Side-chain replacements in a minibinder against a Nautiliaceae cofactor biosynthesis protein

The site posed a problem of mixed chemistry. A binder had to cover hydrophobic side chains scattered among acidic and basic ones, while offering hydrogen-bond partners to the exposed backbone of a strand and a loop, with a helix bordering the patch. The target was a dinitrogenase iron-molybdenum cofactor biosynthesis domain-containing protein from Nautiliaceae, and the binder was a 65-residue minibinder that met it mainly through its second and third helices.

Target sequence: MRVVIPTNTPDGLMAKRGAHFGKAPFYVIVDIENGEIKDVSFTENPGHSGGACGSAVMNIKNLGADALIVSGIGPNPLMGFKQEGIKVYFDDSATVEESVKKLIDGKLQELDVNHACSHHKY

Starting binder: NYRPIDRRQMRRIVRQVYRETGGRDALRIYREAIARYRRANAGAERPVAPAALNQLFWGLLRRLR

A model of the two together, with the target as the first chain:
């Protein structure tokens, strides 16, 4: 399973979270198999400086994402990710490590359209 | 400004932690290896780059698996 996490810094598991998934400067990419982290990498978000580089949904799909962990999301982007077969989780942890550990431990719930309106990055 | 990573030292640390844990629980290996490296280098005036330390760790772990 490949998990994409929008981040403020490129620091792998130490990377700081909080930015909006569409505007975050980086994506940290975590490959997980059988509850075990197999690899961690990062890339620059092409949409950081605006929407001219394509949609966030397609940018994240093109990384091969199976799942996304966000600090907040609205119903339209959530629907877009689900249409592409990408599971979306909400978490408010400050670091990638914390969010990924919660995901592995089964502590994060997958969002659906009815939940998206109540989860905001503040 | 960040200082360069002592790659030989980090490799020794990762291999040691890997053996001690039986190669299980990548987060545990990661946390312990980073902590040992940082303690061994605590006197340095400049920190190592977290991004570089993470990249080196995962590269080393991949080779051990």
């Amino acid at each position: 399973m490949r998990v994409v996490i929008p981040t403020n810094t490129p620091d792998g598991l130490m990377a700081k979270r909080g930015a909006h998934f569409g505007k975050a400067p980086f994506y940290v990419i975590v490959d997980i198999e059988n509850g075990e982290i197999k690899d961690v990498s990062f890339t620059e978000n092409p949409g950081h400086s605006g929407g001219a580089c394509g949609s966030a949904v397609m940018n994240i799909k093109n990384l091969g994402a199976d799942a996304l962990i966000v600090s907040g999301i609205g119903p339209n982007p959530l629907m877009g990710f689900k249409q592409e077969g990408i599971k979306v989780y909400f978490d408010d942890s400050a670091t990638v490590e914390e969010s990924v550990k919660k995901l592995i431990d089964g502590k994060l719930q997958e969002l659906d359209v009815n939940h998206a309106c109540s989860h905001h990055k503040y | 400004n960040y200082r360069p990573i002592d790659r030989r030292q980090m490799r020794r640390i990762v291999r040691q932690v890997y053996r001690e844990t039986g190669g299980r629980d990548a987060l545990r290996i990661y946390r312990e290896a980073i902590a040992r490296y940082r303690r061994a280098n605590a006197g340095a005036e400049r920190p190592v780059a977290p991004a570089a330390l993470n990249q080196l760790f995962w590269g080393l772990l991949r080779r051990l698996r």

All structures and effects described here came from computation, and none was measured by experiment. Each trial changed the best design available at that point, called the parent sequence, and was judged against it.

Trial 1 made the replacement A26->S in the binder's second helix. The alanine had rested against target I37 and formed a hydrogen bond to target E36 through its backbone. Computationally, the binder carrying A26->S bound more favorably than the parent sequence, and it took over that role. The serine kept the backbone bond and added hydrogen bonds to target E36 and the backbone of target I37. A small hydroxyl probably satisfied polar groups on the strand without needing much extra room.

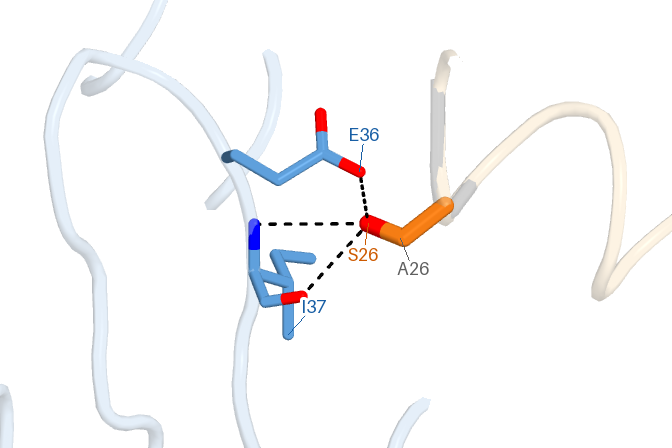
A26->S beside target E36 and I37, with the old side chain in gray, the new one in orange and target residues in blue. Here and below, any dashes link polar atoms that lie close in one sampled model; the discussion ignores those that don't recur across predictions.

Trial 2 tested N54->W in the third helix, where the asparagine had lain against target D11 and G12 and hydrogen-bonded to the backbone of target D11 and L13. The prediction amounted to a large setback, and the asparagine stayed. The variant could not be placed reliably on the target. An indole was likely too bulky for a position so close to the loop backbone.

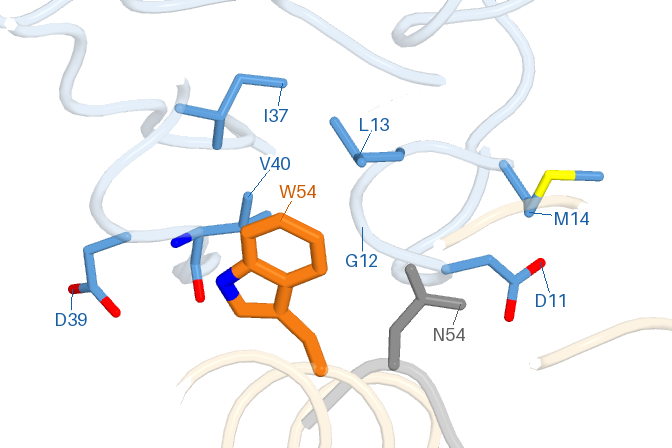
N54->W with target D11, G12, L13 and M14.

Trial 3 introduced L27->M in the second helix, replacing a leucine that touched E97 and K101 on the target helix. In silico, the replacement lowered affinity, so it was dropped. The methionine kept both contacts and reached target I37, while binder R31 settled against target E97 and binder I34 lost target M14. That loss, or the cost of ordering a more flexible chain, may have outweighed the gains.

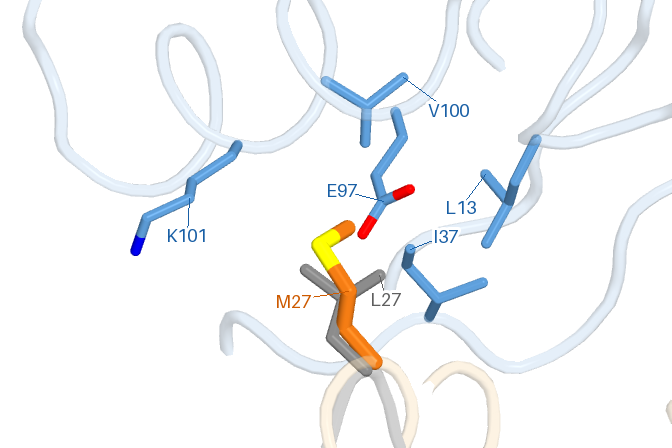
L27->M with target I37, E97 and K101.

Trial 4, Y30->F, removed the hydroxyl from a second-helix ring that lay against target L13 and M14. Predicted binding after Y30->F remained comparable, and the parent sequence was retained. The phenylalanine touched the same two residues, and target M14 exchanged a contact with binder I34 for one with binder P50. The ring therefore seemed to do the packing, with little help from the hydroxyl.

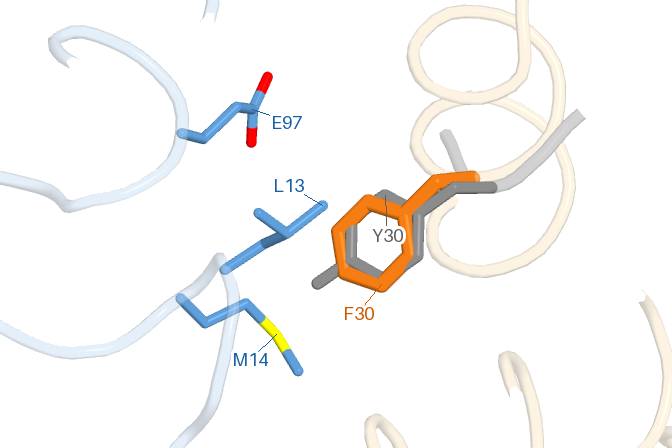
Y30->F with target L13, M14 and E97.

Trial 5 made L61->Y in the third helix, at a leucine with no consistent target contact. With this replacement, modelled binding went up sharply, and the tyrosine was carried forward. It only grazed target E36, I37 and K38, while binder R65 gained a hydrogen bond to the backbone of target K38. The longer side chain may have extended the interface along the strand, although such light contacts did not fully explain the size of the gain.

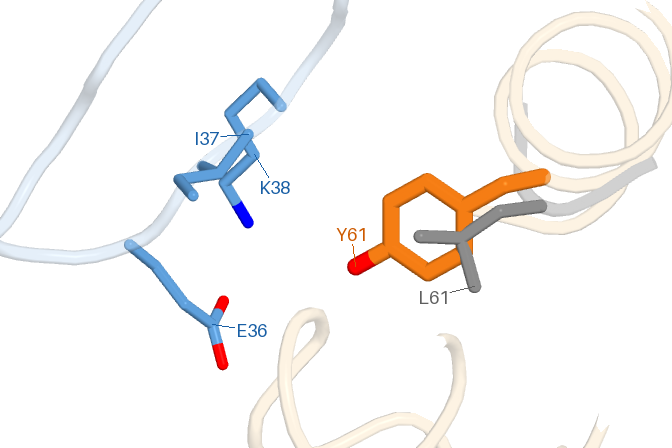
L61->Y with target E36, I37 and K38.

Trial 6 placed D25->P in the loop before the second helix. The aspartate had used its backbone to hydrogen-bond to target E36. In the presence of D25->P, computed binding appeared greatly diminished, and the replacement was discarded. The proline merely brushed target E36, and binder R62 stopped packing against target D39. Proline has no amide hydrogen to donate, which probably accounted for the missing bond and much of the penalty.

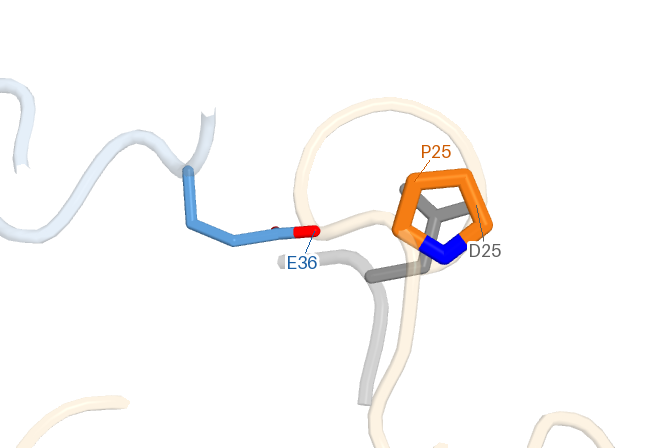
D25->P with target E36.

Trial 7 combined P50->E/L56->F/R65->Q. In the third helix, the proline had touched target D11 and the leucine had no lasting partner on the target; the terminal arginine had leaned on target K38 and hydrogen-bonded to its backbone. Computationally, this variant bound far less favorably than the parent sequence and was set aside. The glutamate touched target D11 and M14, the phenylalanine made no regular contact, and the glutamine hydrogen-bonded to target K38. Binder L27 also gained target K101, and binder I34 lost target M14. A carboxylate beside target D11 was a plausible liability, but the three effects could not be separated.

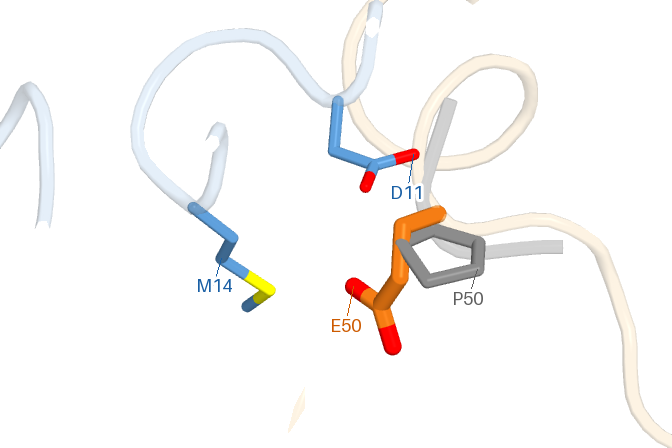
P50->E with target D11 and M14.

Trial 8 tried Q55->M in the third helix, where the glutamine had just reached target F42. The predicted result was a major setback, so the glutamine remained. The methionine made no persistent contact with the target. A polar residue may have suited this edge of the interface better, but the loss of so faint a contact explained little.

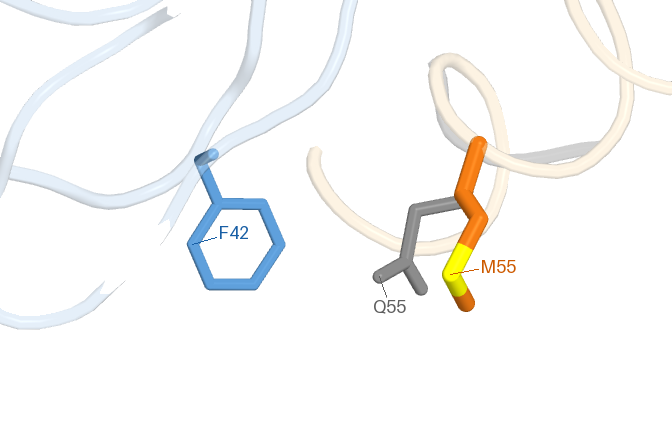
Q55->M with target F42.

Trial 9 combined D25->N/L60->T/R65->Q. The loop aspartate had supplied the backbone bond to target E36, the third-helix leucine had no regular target contact, and the arginine had engaged target K38 through packing and a bond to its backbone. In silico, the set raised affinity, and all three replacements entered the parent sequence. The asparagine preserved the bond to target E36, the threonine stayed out of the interface, and the glutamine hydrogen-bonded to target K38. Removing a negative charge near target E36 may have helped, though no replacement was tested alone. R65->Q had now appeared in both a losing and a winning set, leaving its own effect unresolved.

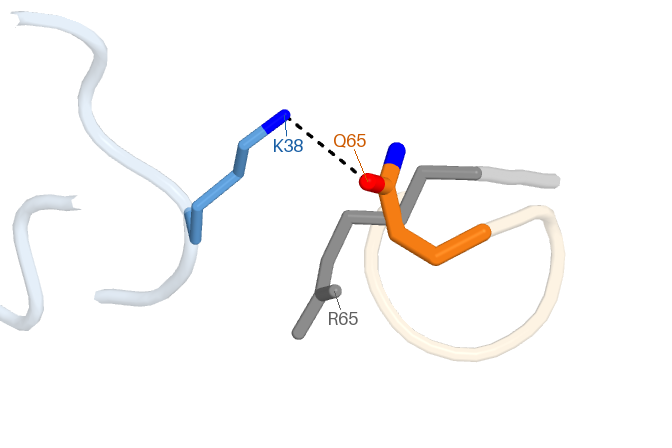
R65->Q with target K38.

Trial 10 made R31->N/W58->K/R62->N. Binder R31, in the second helix, had formed a salt bridge with target E97. In the third helix, binder W58 had covered target L13, I37, K38, D39 and V40, and binder R62 had packed and paired its charge with target D39. Predicted binding after these replacements deteriorated severely, and none was kept. No dependable bound arrangement emerged. Losing a broad aromatic contact together with the salt bridges probably removed too much of the interface, although the share of each was unknown.

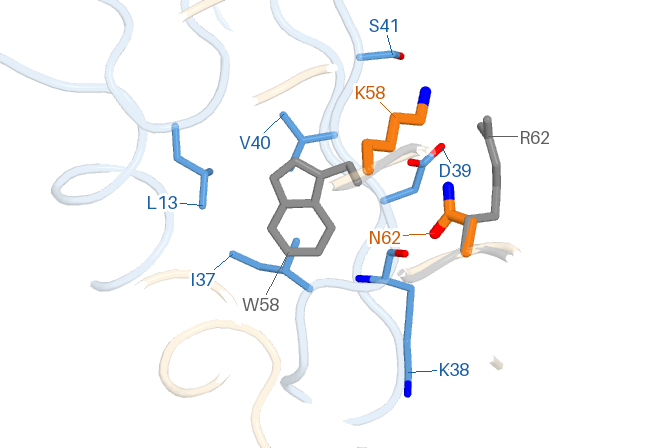
W58->K/R62->N, overlaid on the parent sequence's pose, with target L13, I37, K38, D39 and V40.

Trial 11 tested P50->F, at a proline that by then touched both D11 and M14 of the target loop. When this replacement was made, modelled binding went down steeply, and the proline was retained. The phenylalanine touched the same residues, but the hydrogen bonds from binder A51 to target D11 and from binder N54 to target L13 disappeared. Binder L27 shifted from target E97 to K101, and binder R31 came near the like charge of that lysine. The large ring probably pushed the helix out of its close fit with the loop.

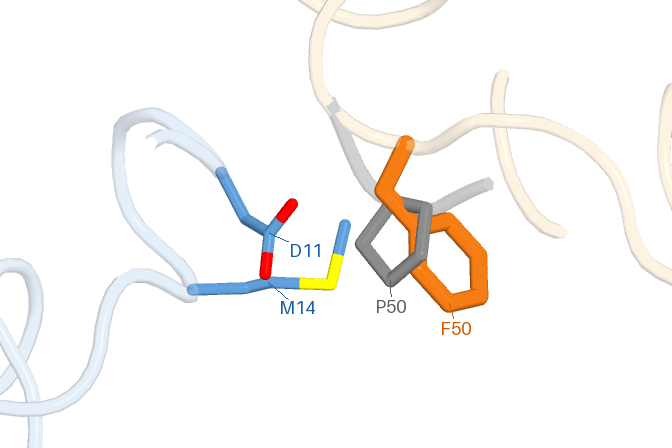
P50->F with target D11 and M14.

Trial 12 introduced L27->Y, where the leucine had rested on target E97. In the presence of L27->Y, computed binding appeared essentially unaffected, and the leucine stayed. The tyrosine reached target L13 and hydrogen-bonded to target E97, but binder R31 lost its salt bridge to that glutamate and binder Q65 lost its bond to target K38. The gains and losses may have roughly cancelled.

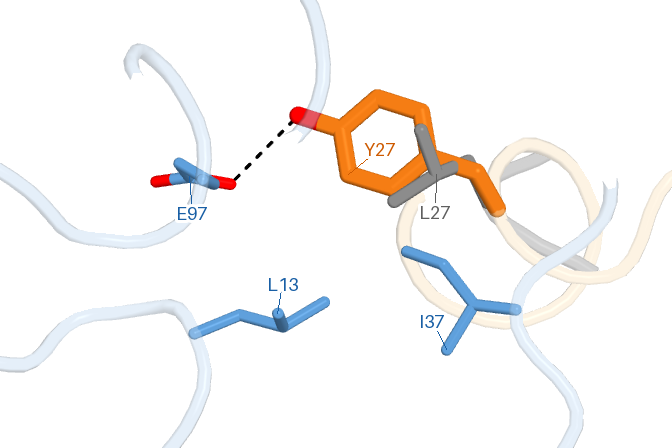
L27->Y with target L13, I37 and E97.

Trial 13 made Y61->D, replacing a tyrosine that now lay against target K38. Computationally, the binder carrying Y61->D bound much less favorably than the parent sequence and was rejected. The aspartate found no stable partner, despite the lysine's opposite charge, and the binder sat differently on the target. Alongside the earlier leucine, this suggested that the position benefited from the reach and surface of a ring. Repulsion from the strand's acidic residues may also have contributed.

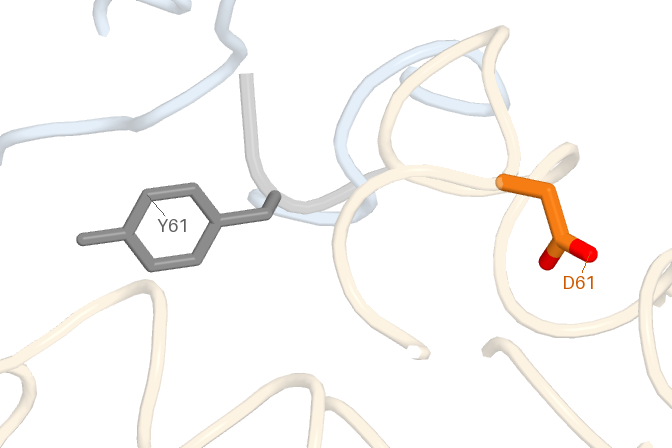
Y61->D, with the parent binder overlaid on the variant's pose.

Trial 14 tried S26->R. The serine had contacted target E36, bonding to it through the binder backbone, and had hydrogen-bonded to the backbone of target I37. In summary, the prediction was a large setback, and the serine was kept. The modelling gave no trustworthy placement for the variant. A position that had accommodated alanine and serine probably lacked room for arginine, whatever the attraction of a nearby glutamate.

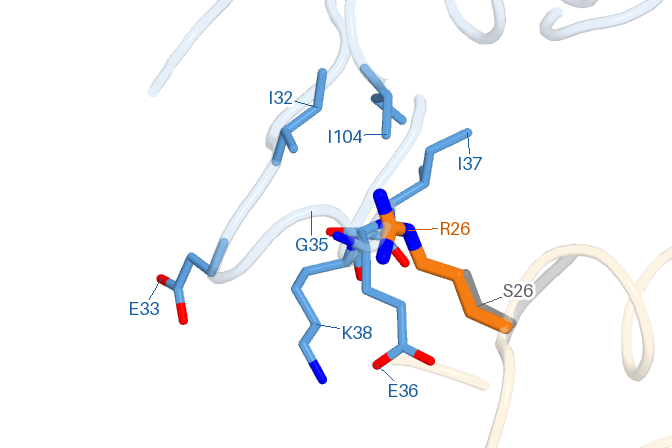
S26->R, overlaid on the parent sequence's pose, with target E36, I37 and K38.

Trial 15 tested N54->M, at the asparagine that still sat against target D11 and G12 and bonded to the backbone of target D11 and L13. In silico, N54->M lowered affinity greatly, and it was not adopted. No reliable complex was obtained. Methionine is slimmer than tryptophan, so the similar result suggested that the loop needed a short, polar partner for its backbone.

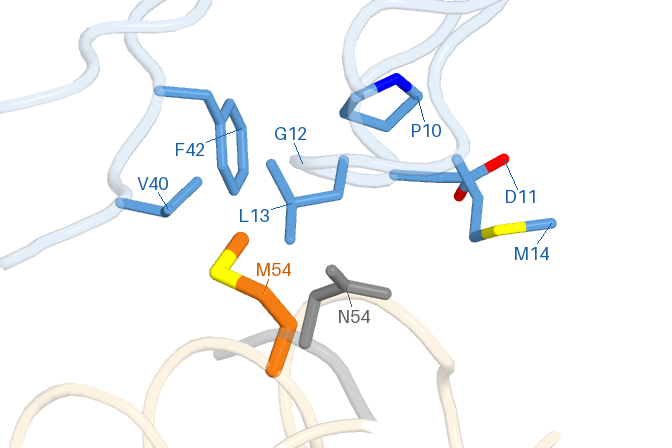
N54->M with target P10, D11, G12, L13 and M14.

Trial 16 made N54->D, exchanging the same loop-bound amide for a carboxylate. Predicted binding after N54->D improved, and the aspartate joined the parent sequence. It kept the packing against target D11 and G12 and the bond to the backbone of target L13, though not the bond to target D11. Binder Q55 settled onto target F42, while binder I34 lost target M14 and binder Q65 lost its bond to target K38. Aspartate has nearly the shape of asparagine and may have accepted a stronger hydrogen bond from the backbone amide, enough to offset its nearness to target D11.

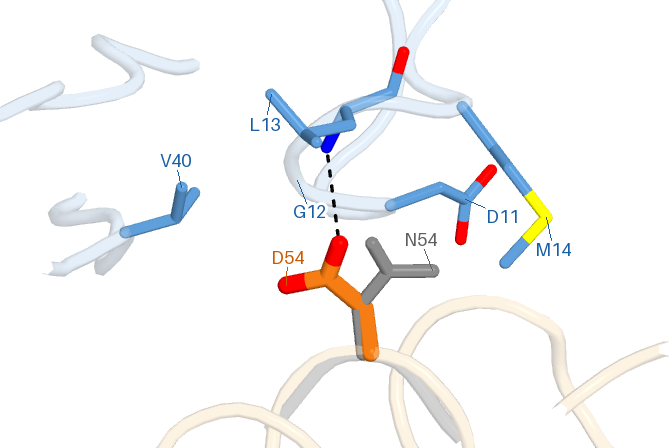
N54->D with target D11, G12, L13 and M14.

Trial 17 applied S26->R to this updated parent sequence, in which the serine hydrogen-bonded to the backbone of target I37. With the arginine in place, expected binding went down sharply, and the serine again remained. The binder adopted a different pose, with the arginine against target P10 and F42. As in trial 14, the long side chain seemed incompatible with a close approach to the strand at this position.

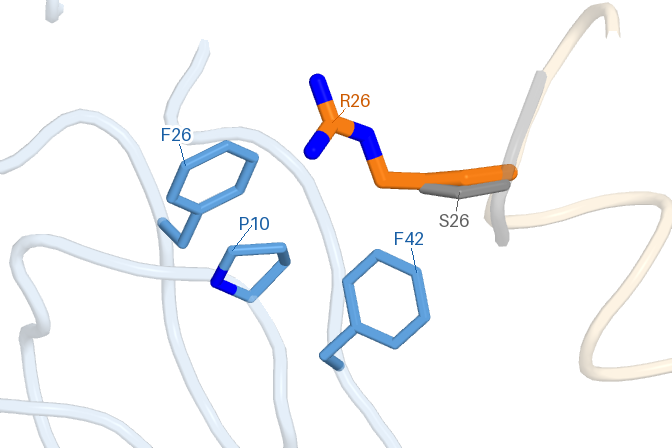
S26->R with target P10, F26 and F42, the parent binder overlaid on the variant's pose.

The best design was the one from trial 16, carrying D25->N/A26->S/N54->D/L60->T/L61->Y/R65->Q. It was predicted to bind far better than the starting binder, and its interface was modelled with confidence.

Final binder: NYRPIDRRQMRRIVRQVYRETGGRNSLRIYREAIARYRRANAGAERPVAPAALDQLFWGTYRRLQ

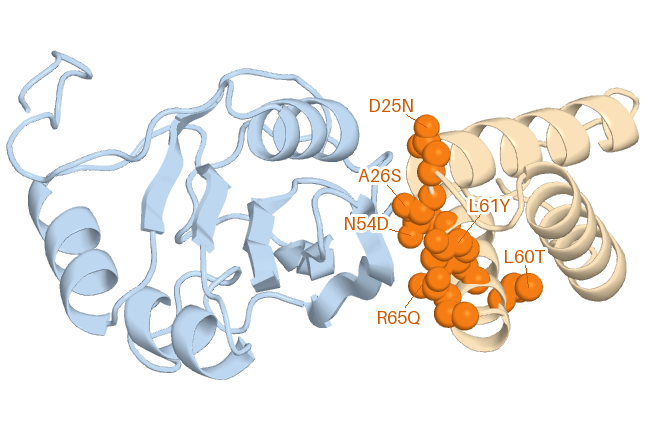
The final complex, with the target in pale blue, the binder in pale orange and side chains that differ from the start as orange spheres.

Overall, the predictions favored short polar side chains where the binder met target backbone: serine at binder position 26 against target I37, and aspartate, ahead of asparagine, at position 54 against target L13. They also favored a free backbone amide at binder position 25 for target E36, and a compact proline at position 50, next to the bond from binder A51 to target D11. Aromatic rings supplied much of the packing, with binder W58 spanning target L13 and the strand, binder Y61 on target K38, and either tyrosine or phenylalanine at position 30 on target L13. Binder R31 and R62 paired with target E97 and D39, respectively, although they and binder W58 were only tested together. Binder position 27 accepted leucine or tyrosine. The predictions argued against arginine at binder position 26, tryptophan or methionine at 54, proline at 25, phenylalanine at 50, aspartate at 61 and methionine at 27 or 55, and against stripping away the central tryptophan along with the salt bridges.